The target is acylphosphatase, a small enzyme that hydrolyzes acyl phosphates. The site spans one of its helices and the neighboring strands, and an 89-residue minibinder meets it mainly through the binder's third and fourth helices.

Target sequence: MSKRCVKAVVAGKVQGVWYRKAVQDQALQHGVTGYAKNLPDGQVEVMLCGEGDAVNKVATWLWQGPPNARVTHVELESLEPRDPDNFVTL

Starting binder sequence: SRLDREVDRLVDAAAARVRGLGRNPDAVERRFGLENPNESNAALLLWILIMAMVKAPDEEQLERVARSAKTLLRKRPEARETLKEMLAQ

The two are predicted to dock like this:
Amino acid sequence: MSKRCVKAVVAGKVQGVWYRKAVQDQALQHGVTGYAKNLPDGQVEVMLCGEGDAVNKVATWLWQGPPNARVTHVELESLEPRDPDNFVTL
Amino acid sequence: SRLDREVDRLVDAAAARVRGLGRNPDAVERRFGLENPNESNAALLLWILIMAMVKAPDEEQLERVARSAKTLLRKRPEARETLKEMLAQ
């Protein structure tokens, strides 16, 4: 079983537009755990952990976001595997 | 710099290949050799970026993905080397 953890920092119009909720919904649909956290500089930090195929699909979706968001950059980093219990917004 | 030009060339070539395959996800996975992206961190990150290009709703978003890919490749020599190998096929 291939477990993966990816961190993303998402820039653009991504706070105040339900971006974290939308990521949470995508993560739950794919069985992915982690968090989506607003950063003080207006970016959103996302951690995605789970089965590799599921993580990859949610990570690709981060470029889309919900309708009112405008994603301009996503910085990606592979992390050591982790297994949080749920997906939370912060 | 020479690194910036190399990164630009690689990402622009990848984007061109994605466009040439009609942004078809299965054709892109086969042509880039990305059927098993979980085999390495480099393949995983490249899968995410290349598929984000495939799924971009327009050229403006494809260009934003390409800019992010260039930033990632400047920092990750293994991903650069892997992409070079993929493009050489």

On the target, the helix contributes Gly52, Asp53, Asn56, Ala59, Thr60 and Trp63, while the strands contribute Arg4, Val6 and the stretch from Val71 to Ser78. All structures and binding effects here are computed predictions, not measurements. Each step makes one mutation in the current lead, the best binder so far, beginning with the starting design.

## Step 1: Ile48 to His

Does changing Ile48 to His make a poorer binder than the starting design?

Prediction: No, an equivalent one. In the binder's third helix, Ile48 rests against target Asn56, Ala59 and Leu76. Histidine keeps only Leu76 of these but adds a hydrogen bond to target Trp63, which may offset the lost packing. The starting design remains the lead.

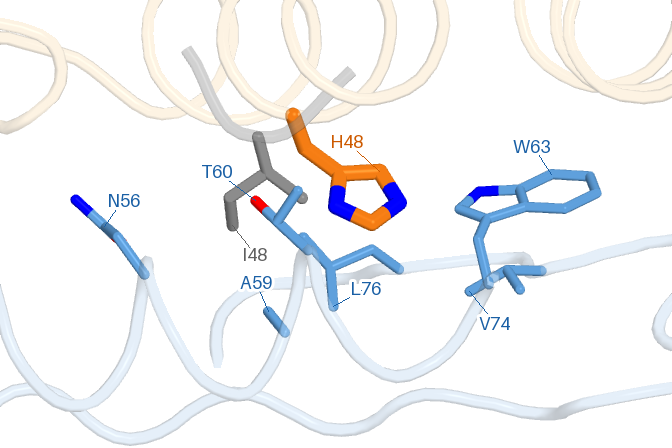
Ile48 to His, with the old side chain in gray, the new one in orange, and target residues including Asn56, Ala59, Trp63 and Leu76 in blue. The close-ups each come from a single predicted structure, whose polar contacts are dashed; some don't hold up in repeat predictions, and the text doesn't count them.

## Step 2: Asp26 to Arg

Is Asp26 to Arg tolerated without loss of affinity?

Prediction: Yes, and affinity even improves. Neither residue makes steady contact with the target from this position in the second helix. Elsewhere, binder Asn41 gains a hydrogen bond to target Ser78, while binder Asn38 and Lys55 lose backbone hydrogen bonds. These shifts do not clearly explain the gain. Arg26 is carried forward.

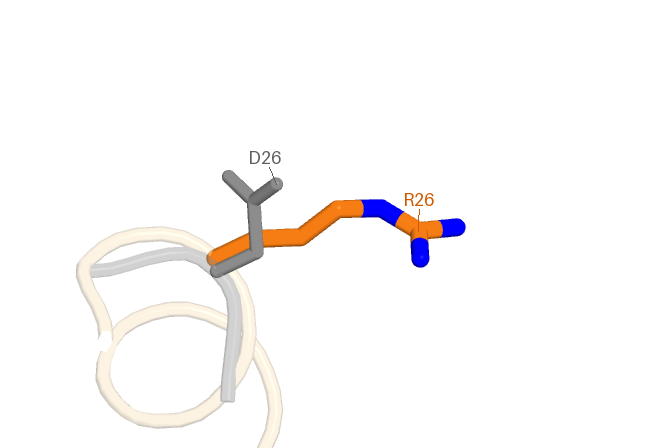
Asp26 to Arg, with no target residue near enough to be drawn.

## Step 3: Ser68 to Gln

Where does the Ser68 to Gln variant land relative to the current lead?

Prediction: Far below it. Ser68, in the fourth helix, fits against target Trp63 and His73 and hydrogen bonds to His73 and the Val74 backbone. The glutamine variant cannot be placed reliably on the target, perhaps because a longer side chain has no room here. Serine stays.

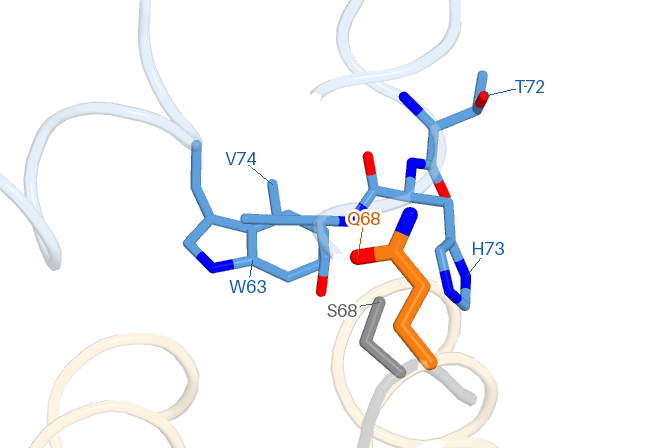
Ser68 to Gln, overlaid on the earlier design's pose beside target Trp63, Thr72, His73 and Val74.

## Step 4: Val65 to Ile

How would you describe the impact of Val65 to Ile on binding?

Prediction: Negative, most likely. Both side chains lean on target Trp63 from the fourth helix, so the contacts alone do not explain the loss. Isoleucine's extra carbon may disturb a close fit against the ring. The lead keeps valine.

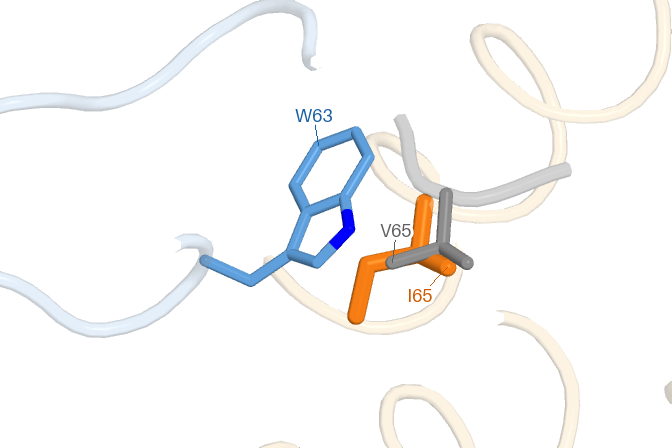
Val65 to Ile, next to target Trp63.

## Step 5: Ser68 to Met

Is the Ser68 to Met variant worth synthesizing if your goal is tighter binding?

Prediction: No, it probably binds far worse. Methionine cannot reproduce serine's hydrogen bonds to target His73 and Val74, and again no trustworthy bound arrangement emerges. With both a polar and a nonpolar long side chain faring badly, size looks like the shared problem. Ser68 is retained.

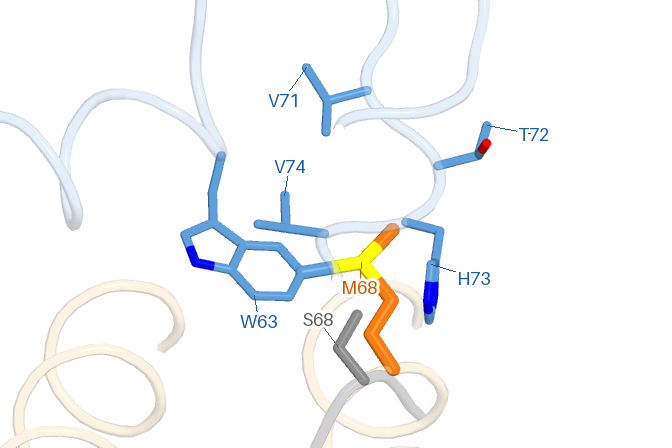
Ser68 to Met, with target Trp63 and Val71 through Val74.

## Step 6: Ile48 to Thr

Is the Ile48 to Thr variant a poorer binder than the current lead?

Prediction: Yes, a much poorer one. In this lead, Ile48 touches target Ala59. Threonine touches Thr60 and Leu76 as well, but binder Ser68 loses its hydrogen bond to target His73. That indirect loss may matter more than polarity at position 48, since histidine is tolerated in step 1. Isoleucine stays.

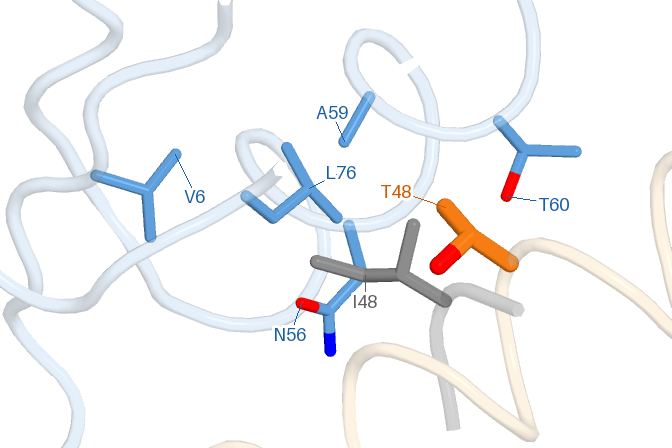
Ile48 to Thr, among target Val6, Asn56, Ala59, Thr60 and Leu76.

## Step 7: Met51 to Leu

Can the binder take Met51 to Leu without losing affinity?

Prediction: Yes, and affinity improves greatly. Met51, in the third helix, only grazes target Thr60, and leucine lightly brushes Asn56 and Thr60. New contacts appear elsewhere: binder Leu45 meets target Val6, binder Arg64 meets target Trp63, and binder Gln61 hydrogen bonds to the backbone of target Val71. Binder Thr71, meanwhile, leaves target His73.

Leucine is less flexible than methionine and may help the helices settle against the site, an indirect benefit. Leu51 joins the lead.

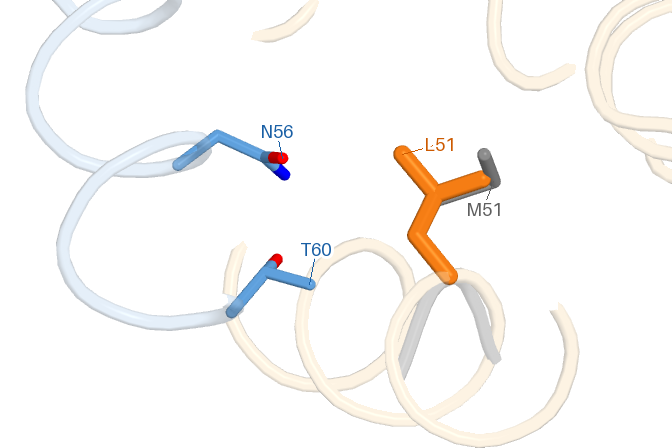
Met51 to Leu, near target Asn56 and Thr60.

## Step 8: Trp47 to Lys

Where does Trp47 to Lys place the design relative to the current lead?

Prediction: Above it. Both residues lie against target Asn56 from the third helix, so no new contact accounts for the gain. A flexible, positive side chain may suit this polar patch, near the target's acidic Asp53, better than a bulky ring does. Lys47 is carried forward.

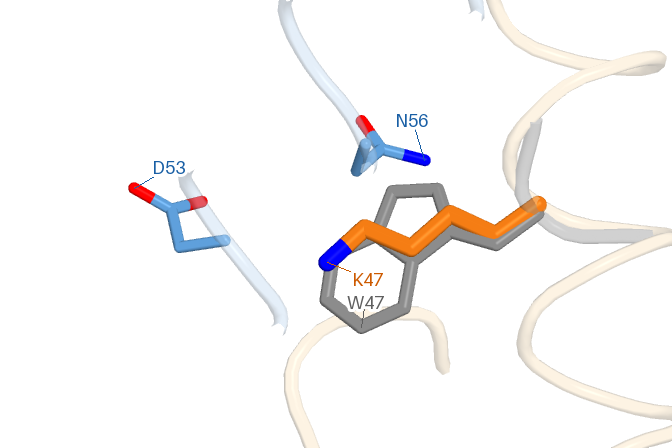
Trp47 to Lys, beside target Asp53 and Asn56.

## Step 9: Leu45 to Ala

What impact would you expect Leu45 to Ala to have on binding?

Prediction: Strongly negative, most likely. From the third helix, Leu45 covers Val6, Leu76 and Glu77 on the target's strands, whereas alanine scarcely reaches Leu76. Binder Ser40 and Asn41 also lose their hydrogen bonds to target Arg4, suggesting that leucine is a hydrophobic anchor that positions its neighbors. The lead keeps it.

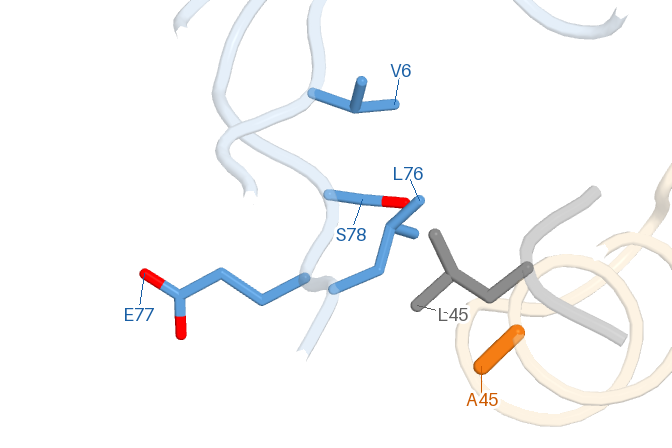
Leu45 to Ala, facing target Val6, Leu76, Glu77 and Ser78.

## Step 10: Ser40 to Thr

Is the Ser40 to Thr variant worth making for tighter binding?

Prediction: Probably not; binding looks unchanged. This loop residue makes a backbone hydrogen bond to target Arg4 in both versions. Such a bond need not depend on the side chain, which may be why an added methyl group matters little. Serine stays.

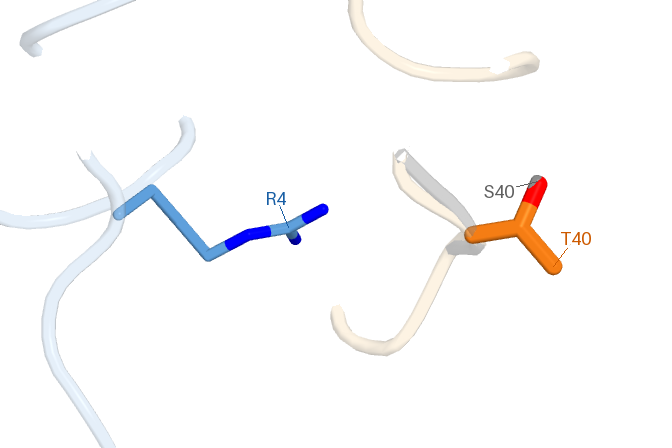
Ser40 to Thr, next to target Arg4.

## Step 11: Leu44 to Val

Does Leu44 to Val give a poorer binder than the current lead?

Prediction: Yes, a poorer one. Valine still touches target Arg4 from the third helix, but binder Glu39, Ser40 and Asn41 all lose their hydrogen bonds to that arginine. The longer leucine may hold it where these partners can reach. Leu44 is retained.

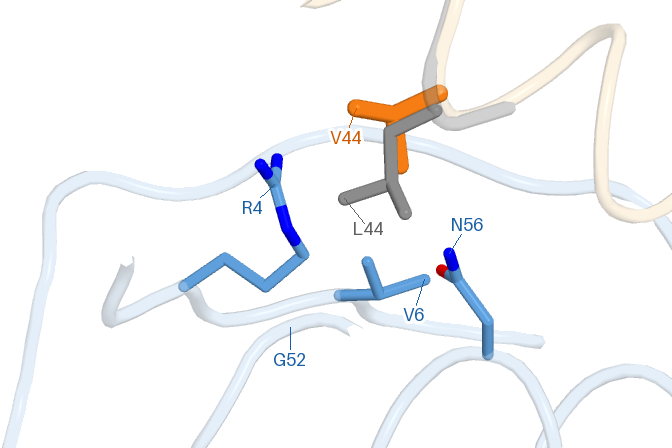
Leu44 to Val, with target Arg4, Val6, Gly52 and Asn56.

## Step 12: Lys47 to Arg

Is Lys47 to Arg tolerated without loss of affinity?

Prediction: Yes, with affinity about unchanged. Arginine preserves the contact with target Asn56 and adds a salt bridge to Asp53. Surface salt bridges often yield little, because both charges give up favorable interactions with water, and that may apply here. The lead keeps lysine.

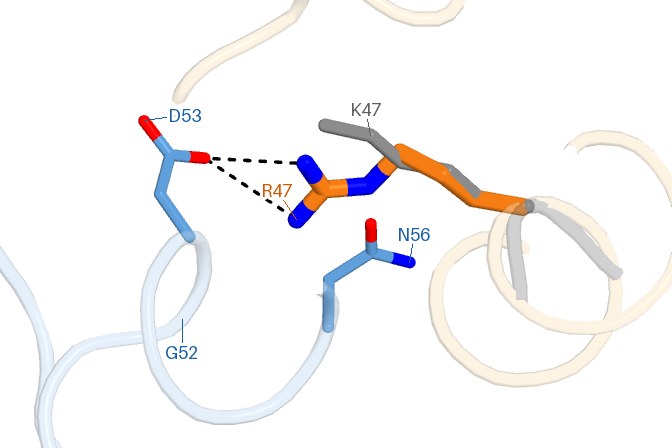
Lys47 to Arg, near target Gly52, Asp53 and Asn56.

## Step 13: Ile48 to Thr

Where does Ile48 to Thr land now that the current lead carries Leu51 and Lys47?

Prediction: On par with it. Here Ile48 contacts target Asn56, Ala59 and Leu76 and makes a backbone hydrogen bond to Thr60. Threonine loses that bond but forms one to Asn56 and still touches Ala59 and Leu76.

Unlike in step 6, binder Ser68 keeps its bond to target His73, which may explain why the same mutation fares differently in a different background. Isoleucine stays.

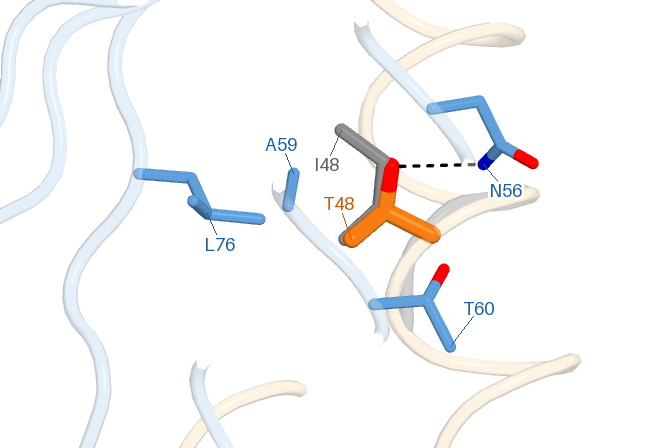
Ile48 to Thr, among target Asn56, Ala59, Thr60 and Leu76.

## Step 14: Leu72 to Ala

How would you describe the effect of Leu72 to Ala on binding?

Prediction: Negative, most likely. Leu72, in the fourth helix, only skims target Leu76, and alanine makes no lasting contact. Although binder Arg76 gains a hydrogen bond to the backbone of target Leu76, binder Leu45 loses its hold on target Val6 and Glu77. Leu72 may therefore brace that anchor, and it stays in the lead.

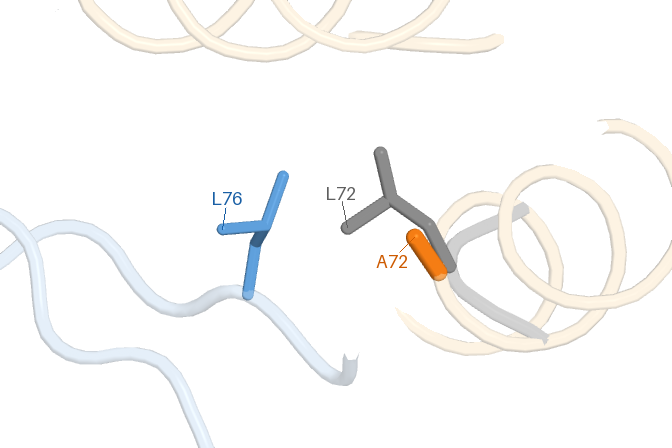
Leu72 to Ala, near target Leu76.

## Step 15: Asn41 to Asp

If you want tighter binding, is the Asn41 to Asp variant worth synthesizing?

Prediction: Probably not; binding looks about the same. At the start of the third helix, a hydrogen bond to target Arg4 becomes a salt bridge, while the contact with target Ser78 persists. A neutral or a charged partner seems to serve the arginine equally well. Asn41 is retained.

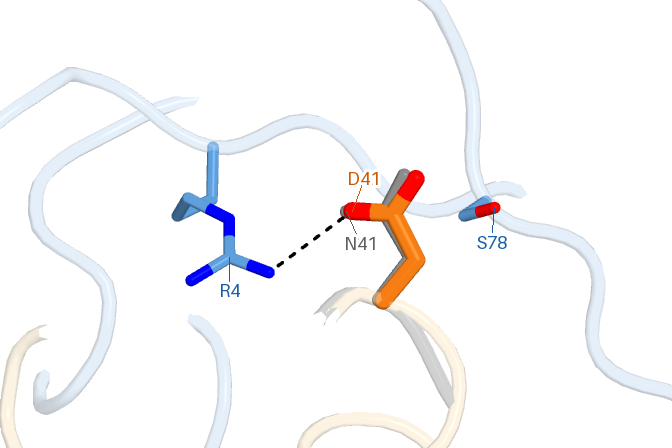
Asn41 to Asp, beside target Arg4 and Ser78.

## Step 16: Arg64 to Ala

Is the Arg64 to Ala variant a poorer binder than the current lead?

Prediction: No, an equivalent one. Arg64, in the fourth helix, lies along target Trp63 and Thr72. Alanine keeps only Trp63, and binder Gln61 loses its bond to the backbone of target Val71. These contacts may be minor, or removing a positive charge near target Arg70 may compensate. The lead is unchanged.

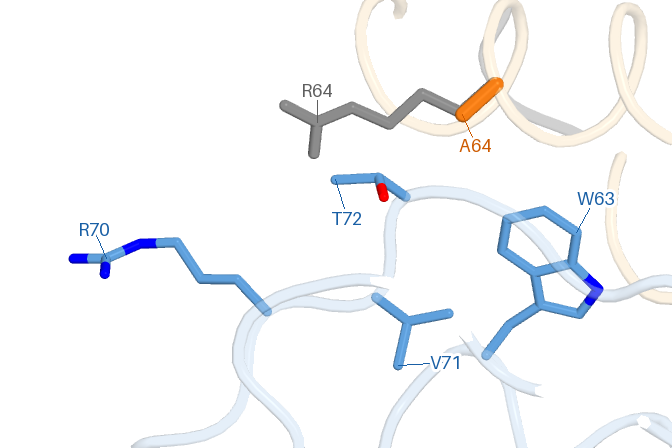
Arg64 to Ala, with target Trp63, Arg70, Val71 and Thr72.

## Step 17: Ala52 to Leu

Can Ala52 change to Leu without loss of affinity?

Prediction: No, much affinity is lost. Ala52, in the third helix, sits against target Trp63. Leucine reaches target Thr60 too, but binder Gln61 loses its hydrogen bonds to the target backbone at Trp63 and Val71, and binder Lys47 leaves target Asn56. The added bulk probably wedges the surfaces apart. Alanine stays.

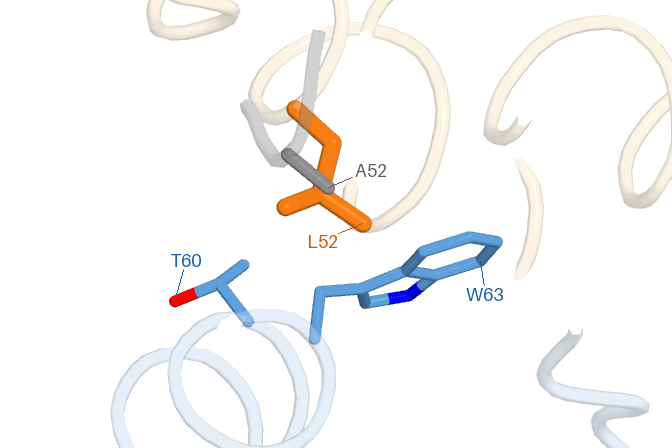
Ala52 to Leu, facing target Thr60 and Trp63.

## What this target wants from a binder

The best design carries Asp26 to Arg, Met51 to Leu and Trp47 to Lys, and is predicted to bind far better than the starting design.

Final binder sequence: SRLDREVDRLVDAAAARVRGLGRNPRAVERRFGLENPNESNAALLLKILILAMVKAPDEEQLERVARSAKTLLRKRPEARETLKEMLAQ

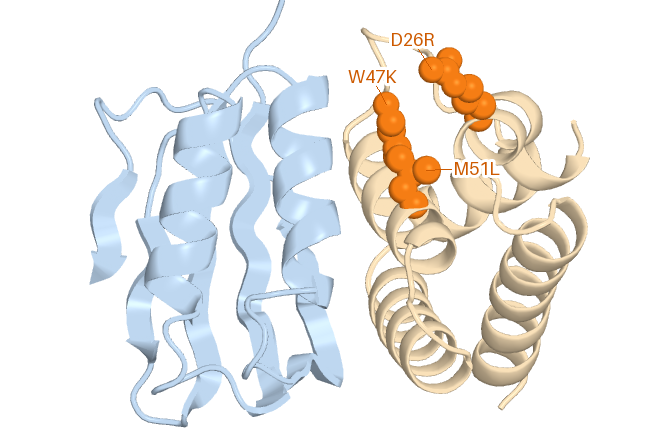
The final complex, with the target in pale blue, the binder in pale orange, and the side chains that differ from the start as orange spheres.

The predictions favor compact side chains around target Trp63: binder Ala52, Val65 and Ser68, the last also hydrogen bonding to target His73 and Val74. Every enlargement tried at these positions lowers predicted binding, sharply so at 52 and 68.

Over the target's strands, they favor full-length leucines. Binder Leu45 covers target Val6 and Leu76, apparently supported by binder Leu72, while binder Leu44 lies against target Arg4, which binder residues 39 to 41 hold by hydrogen bonds. Shortening any of these leucines is expected to weaken binding. At binder position 48, isoleucine is the dependable choice, since threonine's effect varies with the background.

Beside target Asp53 and Asn56, the predictions favor lysine or arginine over tryptophan at binder position 47. They also favor the binder's Leu51 and Arg26, despite little or no direct contact. They offer no clear reward for the added salt bridges, and they argue against gaining a contact through bulk when it costs the hydrogen bonds around it.